Designing a minibinder against HypA

A histidine on a helix, beside an exposed strand, is the landmark of this site on hydrogenase maturation factor HypA from Phycisphaerae. All structures and binding changes described here are computed predictions, not measurements.

Target sequence: MHELAIAQQLVELAGEHARRAGARRVTRLNCRIGALRRLESDLMSSAFEIARAGTACEEAELVVECVPIRARCPICAQVFAVADWNWRCPDCAVEGEPLPGGDELELISIDADNELTPGAAEHES

Starting binder, 63 residues: QIYFYLRRRFPNALPVRIRRGDLIYYVFIRDGNIVAVAVRREDDDDFYYYEGKSAEELLALLQ

Predicted starting complex, target first:
Amino acid sequence: MHELAIAQQLVELAGEHARRAGARRVTRLNCRIGALRRLESDLMSSAFEIARAGTACEEAELVVECVPIRARCPICAQVFAVADWNWRCPDCAVEGEPLPGGDELELISIDADNELTPGAAEHES
Amino acid sequence: QIYFYLRRRFPNALPVRIRRGDLIYYVFIRDGNIVAVAVRREDDDDFYYYEGKSAEELLALLQ
């Protein structure tokens, strides 16, 4: 469910920006999404296909850069990426302390053109 | 590379890359306003670059 709400937000943002730039069809959304949002990639893909239907993004590709959680070891002070929810320092094996970040939800850029998308509603302003 | 320069100059703007025939437009939008446009031909690495009101006027003429 939260994957669908996020996909709907991204589709809405992309469509608004394409319209303001004078484009009718979004072909790609480039996003950064933090690992703290716990989005499943298969669910995100399915949610995006649902959200893009009937919009300027109907034929768009969603490209997601996953931003890892980072932590600092309290023993050796090194900063490391938390993979697969494993918070243990790779050298000291103690639990790291979380650093800021990892909750990103950012639309970084979009690709668009003026070819008409079959079945999509036109939005002009 | 003018694209990366514009990303740094306008870090809170969203770039919209628009293909229109053999021209490619990079339209930078911040808070609903067009702040910059870079234009090149698909087969050419050279950019034409416009800021502020000039960017808005260019885009309006090309739409």
């Amino acid at each position: 469910m939260h994957e669908l709400a996020i996909a709907q937000q991204l589709v809405e943002l992309a469509g608004e920006h394409a319209r303001r730039a004078g484009a009718r069809r979004v072909t790609r959304l480039n996003c950064r999404i933090g690992a703290l949002r716990r989005l499943e990639s298969d669910l995100m893909s399915s949610a995006f296909e649902i959200a893009r239907a009937g919009t300027a993004c109907e034929e768009a590709e969603l490209v997601v850069e996953c931003v890892p959680i980072r932590a600092r070891c309290p023993i050796c002070a090194q900063v490391f990426a938390v993979a697969d929810w494993n918070w243990r320092c790779p050298d000291c094996a103690v639990e790291g302390e979380p650093l800021p970040g990892g909750d990103e939800l950012e639309l970084i850029s979009i690709d668009a053109d003026n070819e008409l998308t079959p079945g999509a509603a036109e939005h002009e302003s | 590379q003018i694209y990366f320069y514009l990303r740094r100059r306008f870090p809170n703007a969203l770039p919209v890359r628009i293909r229109r025939g053999d021209l490619i437009y990079y339209v930078f939008i911040r808070d609903g306003n067009i702040v910059a446009v870079a234009v090149r031909r698909e087969d050419d690495d050279d950019f034409y670059y416009y800021e502020g009101k000039s960017a808005e006027e260019l885009l309006a003429l090309l739409q």

The binder's first strand, residues 14 to 19, pairs with the backbone of target Ile110 and Ala112, while binder side chains meet the target helix at His17, Arg20 and Ala21. Each trial makes replacements in the parent, the best binder so far, and is compared with it.

Q: Is predicted binding increased, decreased or unchanged by L14T/R17K?

A: Decreased. The smaller threonine keeps target His17 but trades Leu107 and Ile108 for Ile110. Lysine still rests against target Asp111, without arginine's salt bridge. Either loss could be responsible.

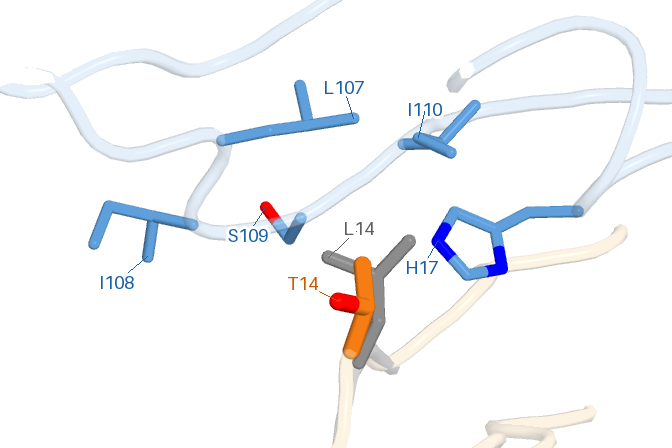
L14T is shown with the old side chain in gray, the new one in orange and target residues, including His17, Leu107 and Ile108, in blue. Each close-up shows one of several predicted models, with close polar atoms joined by dashes; the text follows the consensus of the predictions, so the two can differ.

Q: True or false: with R17L/G32A, is the binder expected to bind less well than the parent?

A: True, it is. Leucine preserves the strand pairing but has no charge to offer target Asp111, and binder Ile18 loses contact with target Ala112. Binder loop position 32 only grazes target Arg20 either way, so R17L seems the likelier cause.

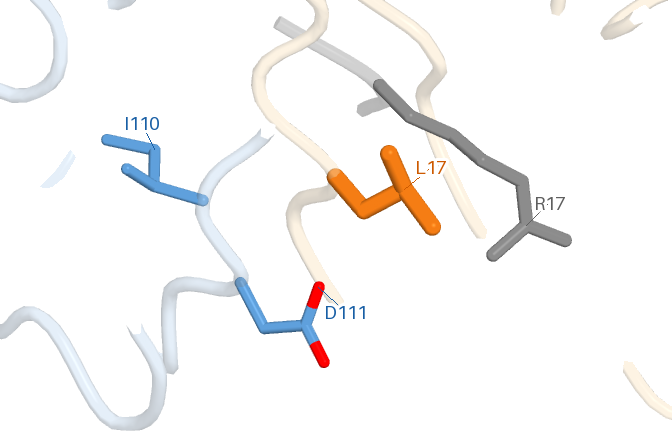
R17L is shown beside target Ile110 and Asp111.

Q: Does R17P/I29A weaken or strengthen the modelled association?

A: It weakens it greatly, leaving no reliable bound arrangement. Proline lacks the backbone NH used in strand pairing. Alanine removes most of binder Ile29, which reaches from the second strand to target His17, Arg20 and Ala21. Both plausibly contribute.

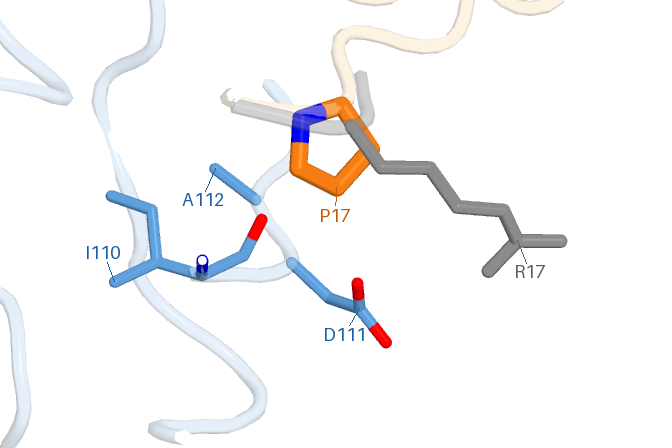
R17P is laid onto the parent's pose beside target Ile110, Asp111 and Ala112.

Q: What effect does R17Y have on predicted affinity?

A: Predicted affinity decreases. Tyrosine keeps the backbone hydrogen bonds and lies against target Ser109 and Asp111, but the salt bridge is gone. This lone replacement suggests that extra packing does not make up for arginine's charge and reach.

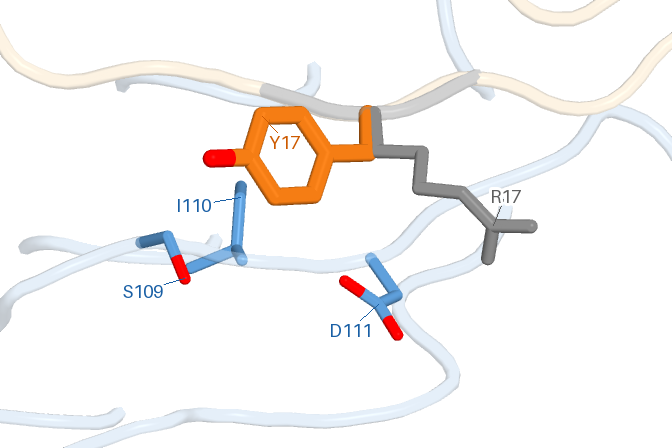
R17Y is shown with target Ser109, Ile110 and Asp111.

Q: Does R7Y/V16Y leave computed binding increased, decreased or unchanged?

A: Sharply decreased, and the binder cannot be placed with confidence. In the parent, Arg7 on the first helix hydrogen-bonds to the backbone of target Ile108, and Val16 nestles among target His17, Ala21 and Ile110. Tyrosine is probably too large for that space, though losing Arg7 may also matter.

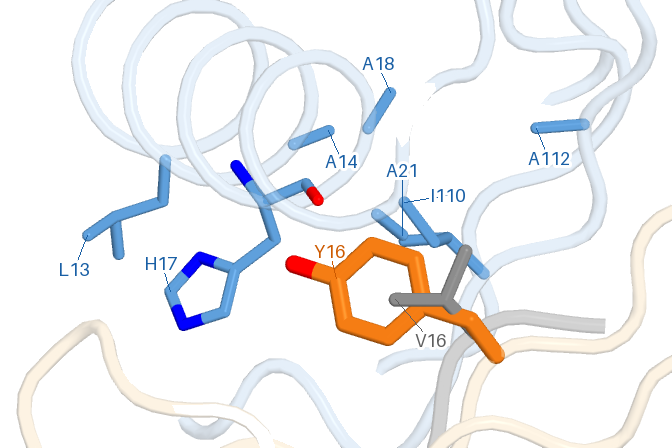
V16Y is laid onto the parent's pose near target His17, Ala21 and Ile110.

Q: True or false: does I18V lower predicted binding?

A: False; predicted binding improves, and this variant becomes the parent. Valine, one carbon smaller, keeps target Ala23 and Ala112 but lets go of Ala21, as does binder Ile29. The contacts do not explain the gain.

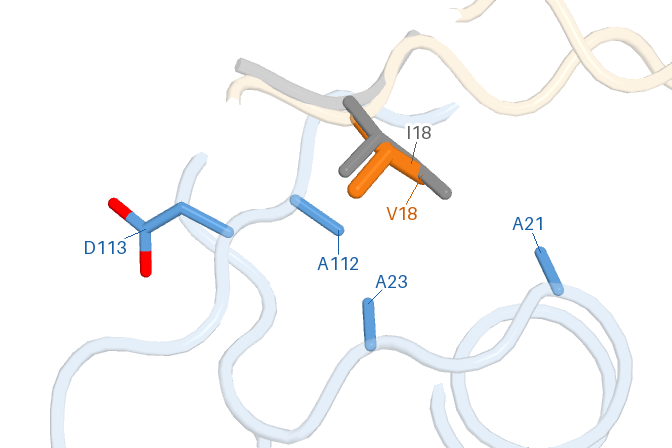
I18V is shown with target Ala21, Ala23 and Ala112.

Q: Does L14F/I34V weaken or strengthen the predicted association?

A: It strengthens it, and both replacements carry forward. Phenylalanine keeps leucine's contacts with target His17, Leu107 and Ile108 and adds Ser109 and Ile110. Binder Arg17's salt bridge, which comes and goes between models, reappears. Position 34, on the binder's third strand, only brushes target Arg20 before and after, so the broad ring is the likelier contributor, although it is not tested alone.

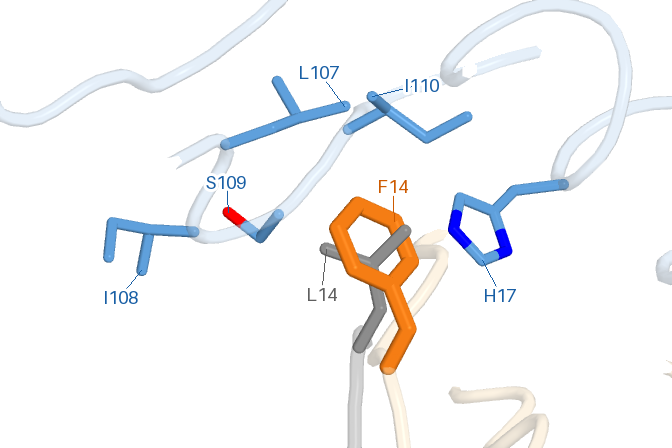
L14F is shown with target His17 and Leu107 through Ile110.

Q: How does V18Y affect computed affinity?

A: Computed affinity falls. Tyrosine keeps target Ala23, reaches Gly22 and Asp113 and hydrogen-bonds to Asn114, but leaves Ala112. The ring may be too big for valine's niche, with the outlying contacts poor compensation.

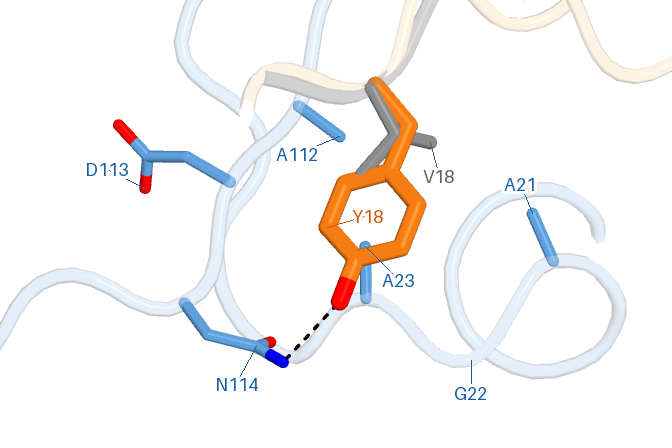
V18Y is shown with target Gly22, Ala23 and Ala112 through Asn114.

Q: Is expected binding increased, decreased or unchanged by Y49L?

A: Increased, and the replacement joins the parent. Neither side chain at this position on the binder's fourth strand touches the target consistently, so the contacts offer no explanation. An effect on the binder's own fold is possible.

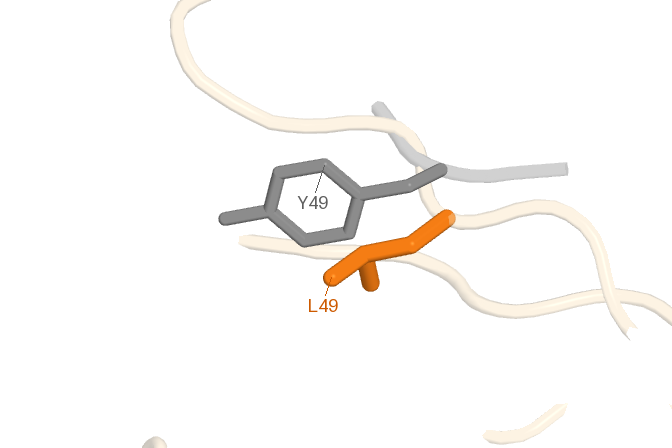
Y49L is shown with no target residue close enough to draw.

Q: True or false: with V16N/R17F, does modelled binding fall below the parent's?

A: True, far below, and no trustworthy complex emerges. Asparagine puts a polar amide into valine's largely nonpolar seat by target Ala21 and Ile110, while phenylalanine cannot form a salt bridge with target Asp111. The two effects cannot be separated.

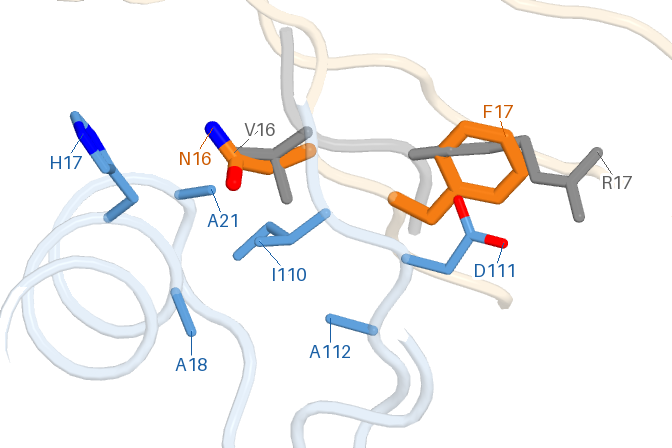
V16N/R17F is laid onto the parent's pose near target His17, Ala21, Ile110 and Asp111.

Q: Does F4Y weaken or strengthen the computed association?

A: It does neither, and the parent stays. This position on the binder's first helix has no lasting target contact, with or without the hydroxyl. Binder Arg17 comes near the similarly charged target Arg28, at no evident cost.

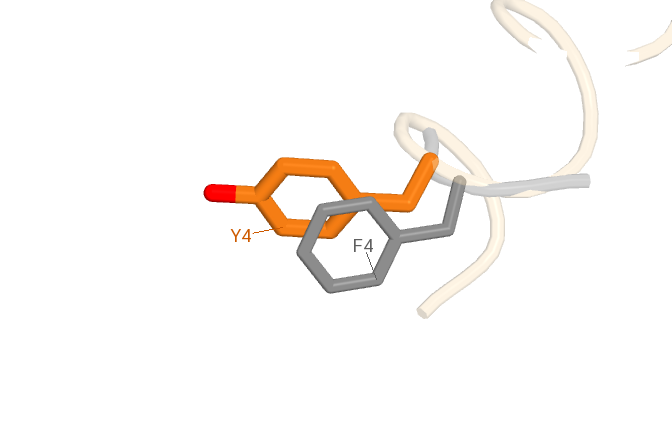
F4Y is shown with no target residue in drawing range.

Q: What does R19Q do to predicted affinity?

A: Nothing discernible, so it is not kept. Binder position 19 holds target Ala112 through its backbone, which glutamine does equally well. Binder Arg17's salt bridge disappears here without penalty, a caution against crediting that bridge alone for arginine's advantage at 17.

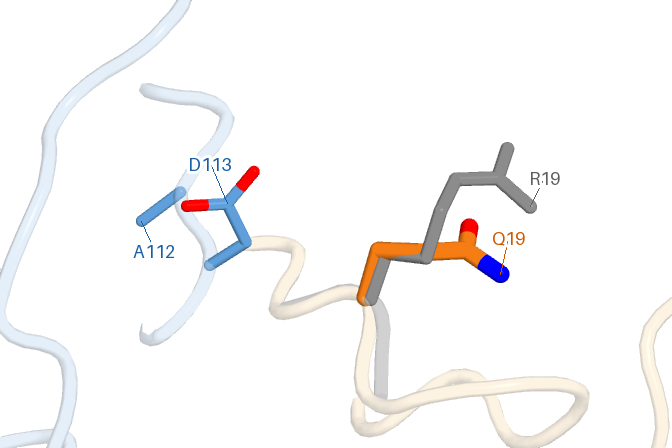
R19Q is shown beside target Ala112 and Asp113.

Q: Does V27Q/L59P leave modelled binding increased, decreased or unchanged?

A: Decreased. Both positions touch target Ala21 before and after, and glutamine, on the binder's second strand, adds a hydrogen bond to its backbone. Lost contacts do not account for this result. Proline may disturb the binder's second helix, or partly burying glutamine may be costly.

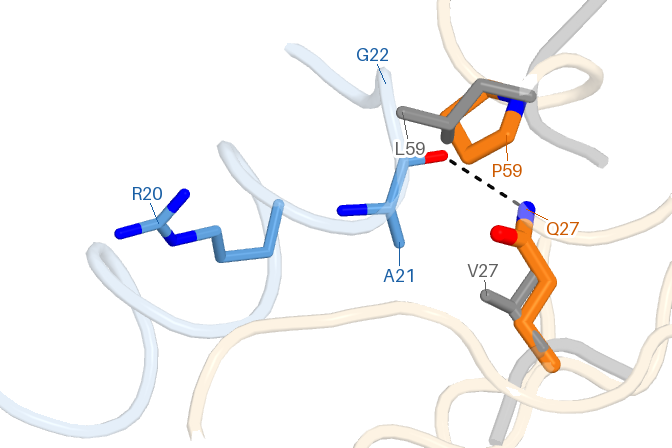
V27Q/L59P is shown with target Arg20, Ala21 and Gly22.

Q: True or false: is the F14S variant predicted to bind less well than the parent?

A: True, much less well. Serine hydrogen-bonds to the backbone of target Leu107 but gives up the ring's packing on target His17 and Leu107 through Ile110. The binder shifts, and its Leu59 leaves target Ala21. This points to binder Phe14 as an anchor.

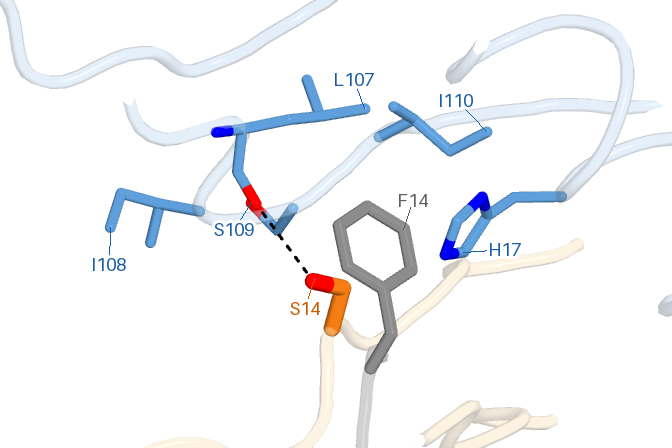
F14S is shown with target His17 and Leu107 through Ile110.

Q: Does V18I weaken or strengthen the expected association?

A: Neither, so valine stays. In this comparison valine touches just target Ala23, and isoleucine adds Ala21 and Ala112 without benefit. Since undoing I18V costs nothing apparent, valine's earlier advantage may depend on the rest of the binder.

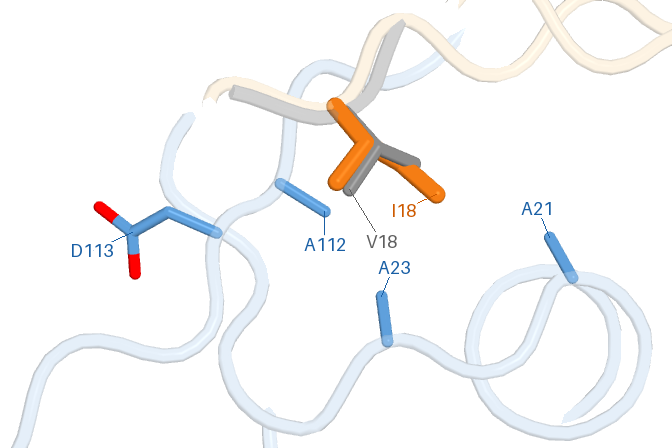
V18I is shown with target Ala21, Ala23 and Ala112.

Q: How does F14Y/R19M affect modelled affinity?

A: Modelled affinity drops steeply. Tyrosine retains target His17, Leu107 and Ile108 but loses Ser109 and Ile110, perhaps because its hydroxyl fits poorly. Methionine keeps the backbone bond to target Ala112, and binder Arg17 nears target Arg28. The lost packing implicates F14Y without clearing R19M.

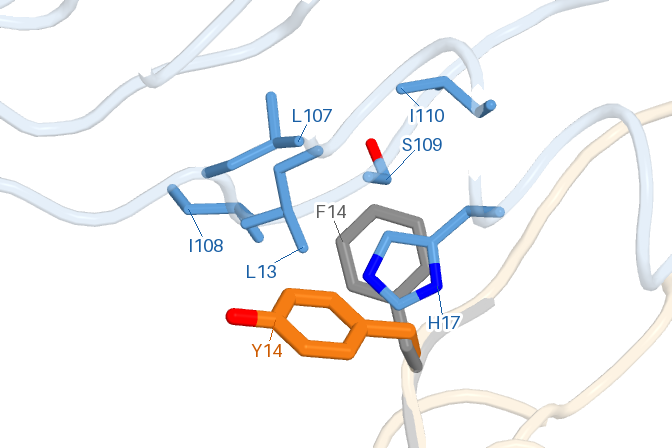
F14Y is shown with target Leu13, His17 and Leu107 through Ile110.

Q: Is predicted binding increased, decreased or unchanged by V18F/I29H?

A: Greatly decreased. Phenylalanine extends to target Asp113 and Asn114, much as tyrosine does in V18Y. Histidine hydrogen-bonds to target His17 but lacks isoleucine's contact with Ala21. Binder Gly32 loses its backbone hydrogen bond to target Arg20, and binder Arg17 again approaches target Arg28. Bulk at 18 and polarity at 29 may both hurt.

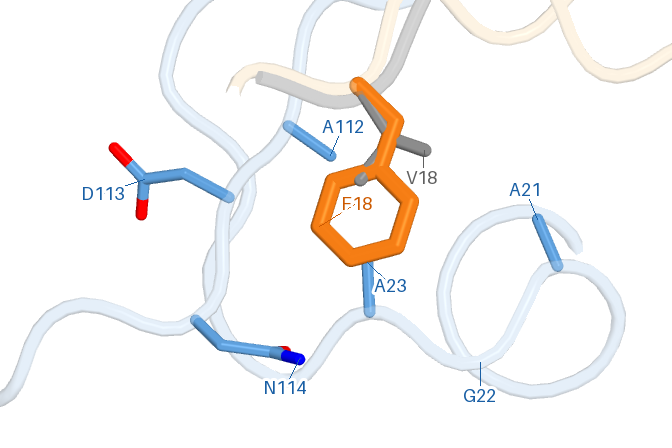
V18F is shown with target Ala23 and Ala112 through Asn114.

Q: True or false: does Q1S/L59E reduce computed binding?

A: False; computed binding improves, and both replacements are kept. The binder's first residue has no stable target contact in either form. Glutamate gives up leucine's packing on target Ala21 and only skims Arg20, while binder Leu62 settles onto target Ala21 and binder Val18 onto target Ala112. This repacking, or attraction between glutamate and Arg20, might help, but neither replacement is isolated.

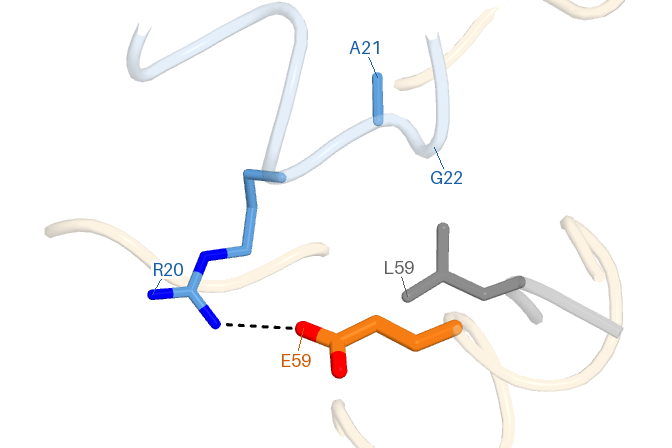
L59E is shown with target Arg20, Ala21 and Gly22.

This last variant is the best overall, carrying Q1S/L14F/I18V/I34V/Y49L/L59E. It is predicted to bind far better than the starting design, with a confidently modelled interface.

Final sequence: SIYFYLRRRFPNAFPVRVRRGDLIYYVFIRDGNVVAVAVRREDDDDFYLYEGKSAEELEALLQ

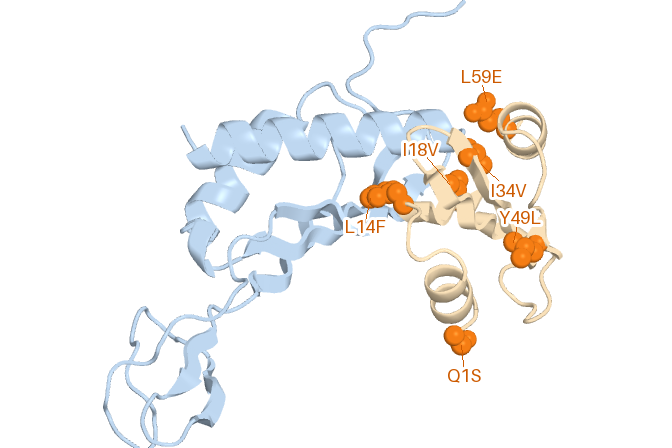
The final complex is shown with the target in pale blue, the binder in pale orange and side chains that differ from the start as orange spheres.

The predictions favor a binder strand whose Pro15, Arg17 and Arg19 pair with the backbone of target Ile110 and Ala112. Along it, they favor phenylalanine at 14, spanning target His17 and the neighboring strand, compact nonpolar valine at 16, arginine at 17 facing target Asp111, and valine or isoleucine at 18. Binder position 19 also accepts glutamine. Against the target helix, nonpolar binder Val27, Ile29, Val34 and Leu62 together cover His17, Arg20 and Ala21, and the backbone of binder Gly32 hydrogen-bonds to target Arg20.

In the binder, the predictions disfavor a small polar residue at 14, aromatic rings at 18 and giving up arginine at 17. On the weaker evidence of paired replacements, they also disfavor tyrosine at 14, bulk or polarity at 16, small or polar residues at 29, and proline at 17 or 59. A new hydrogen bond is not expected to make up for losing snug nonpolar packing at this site.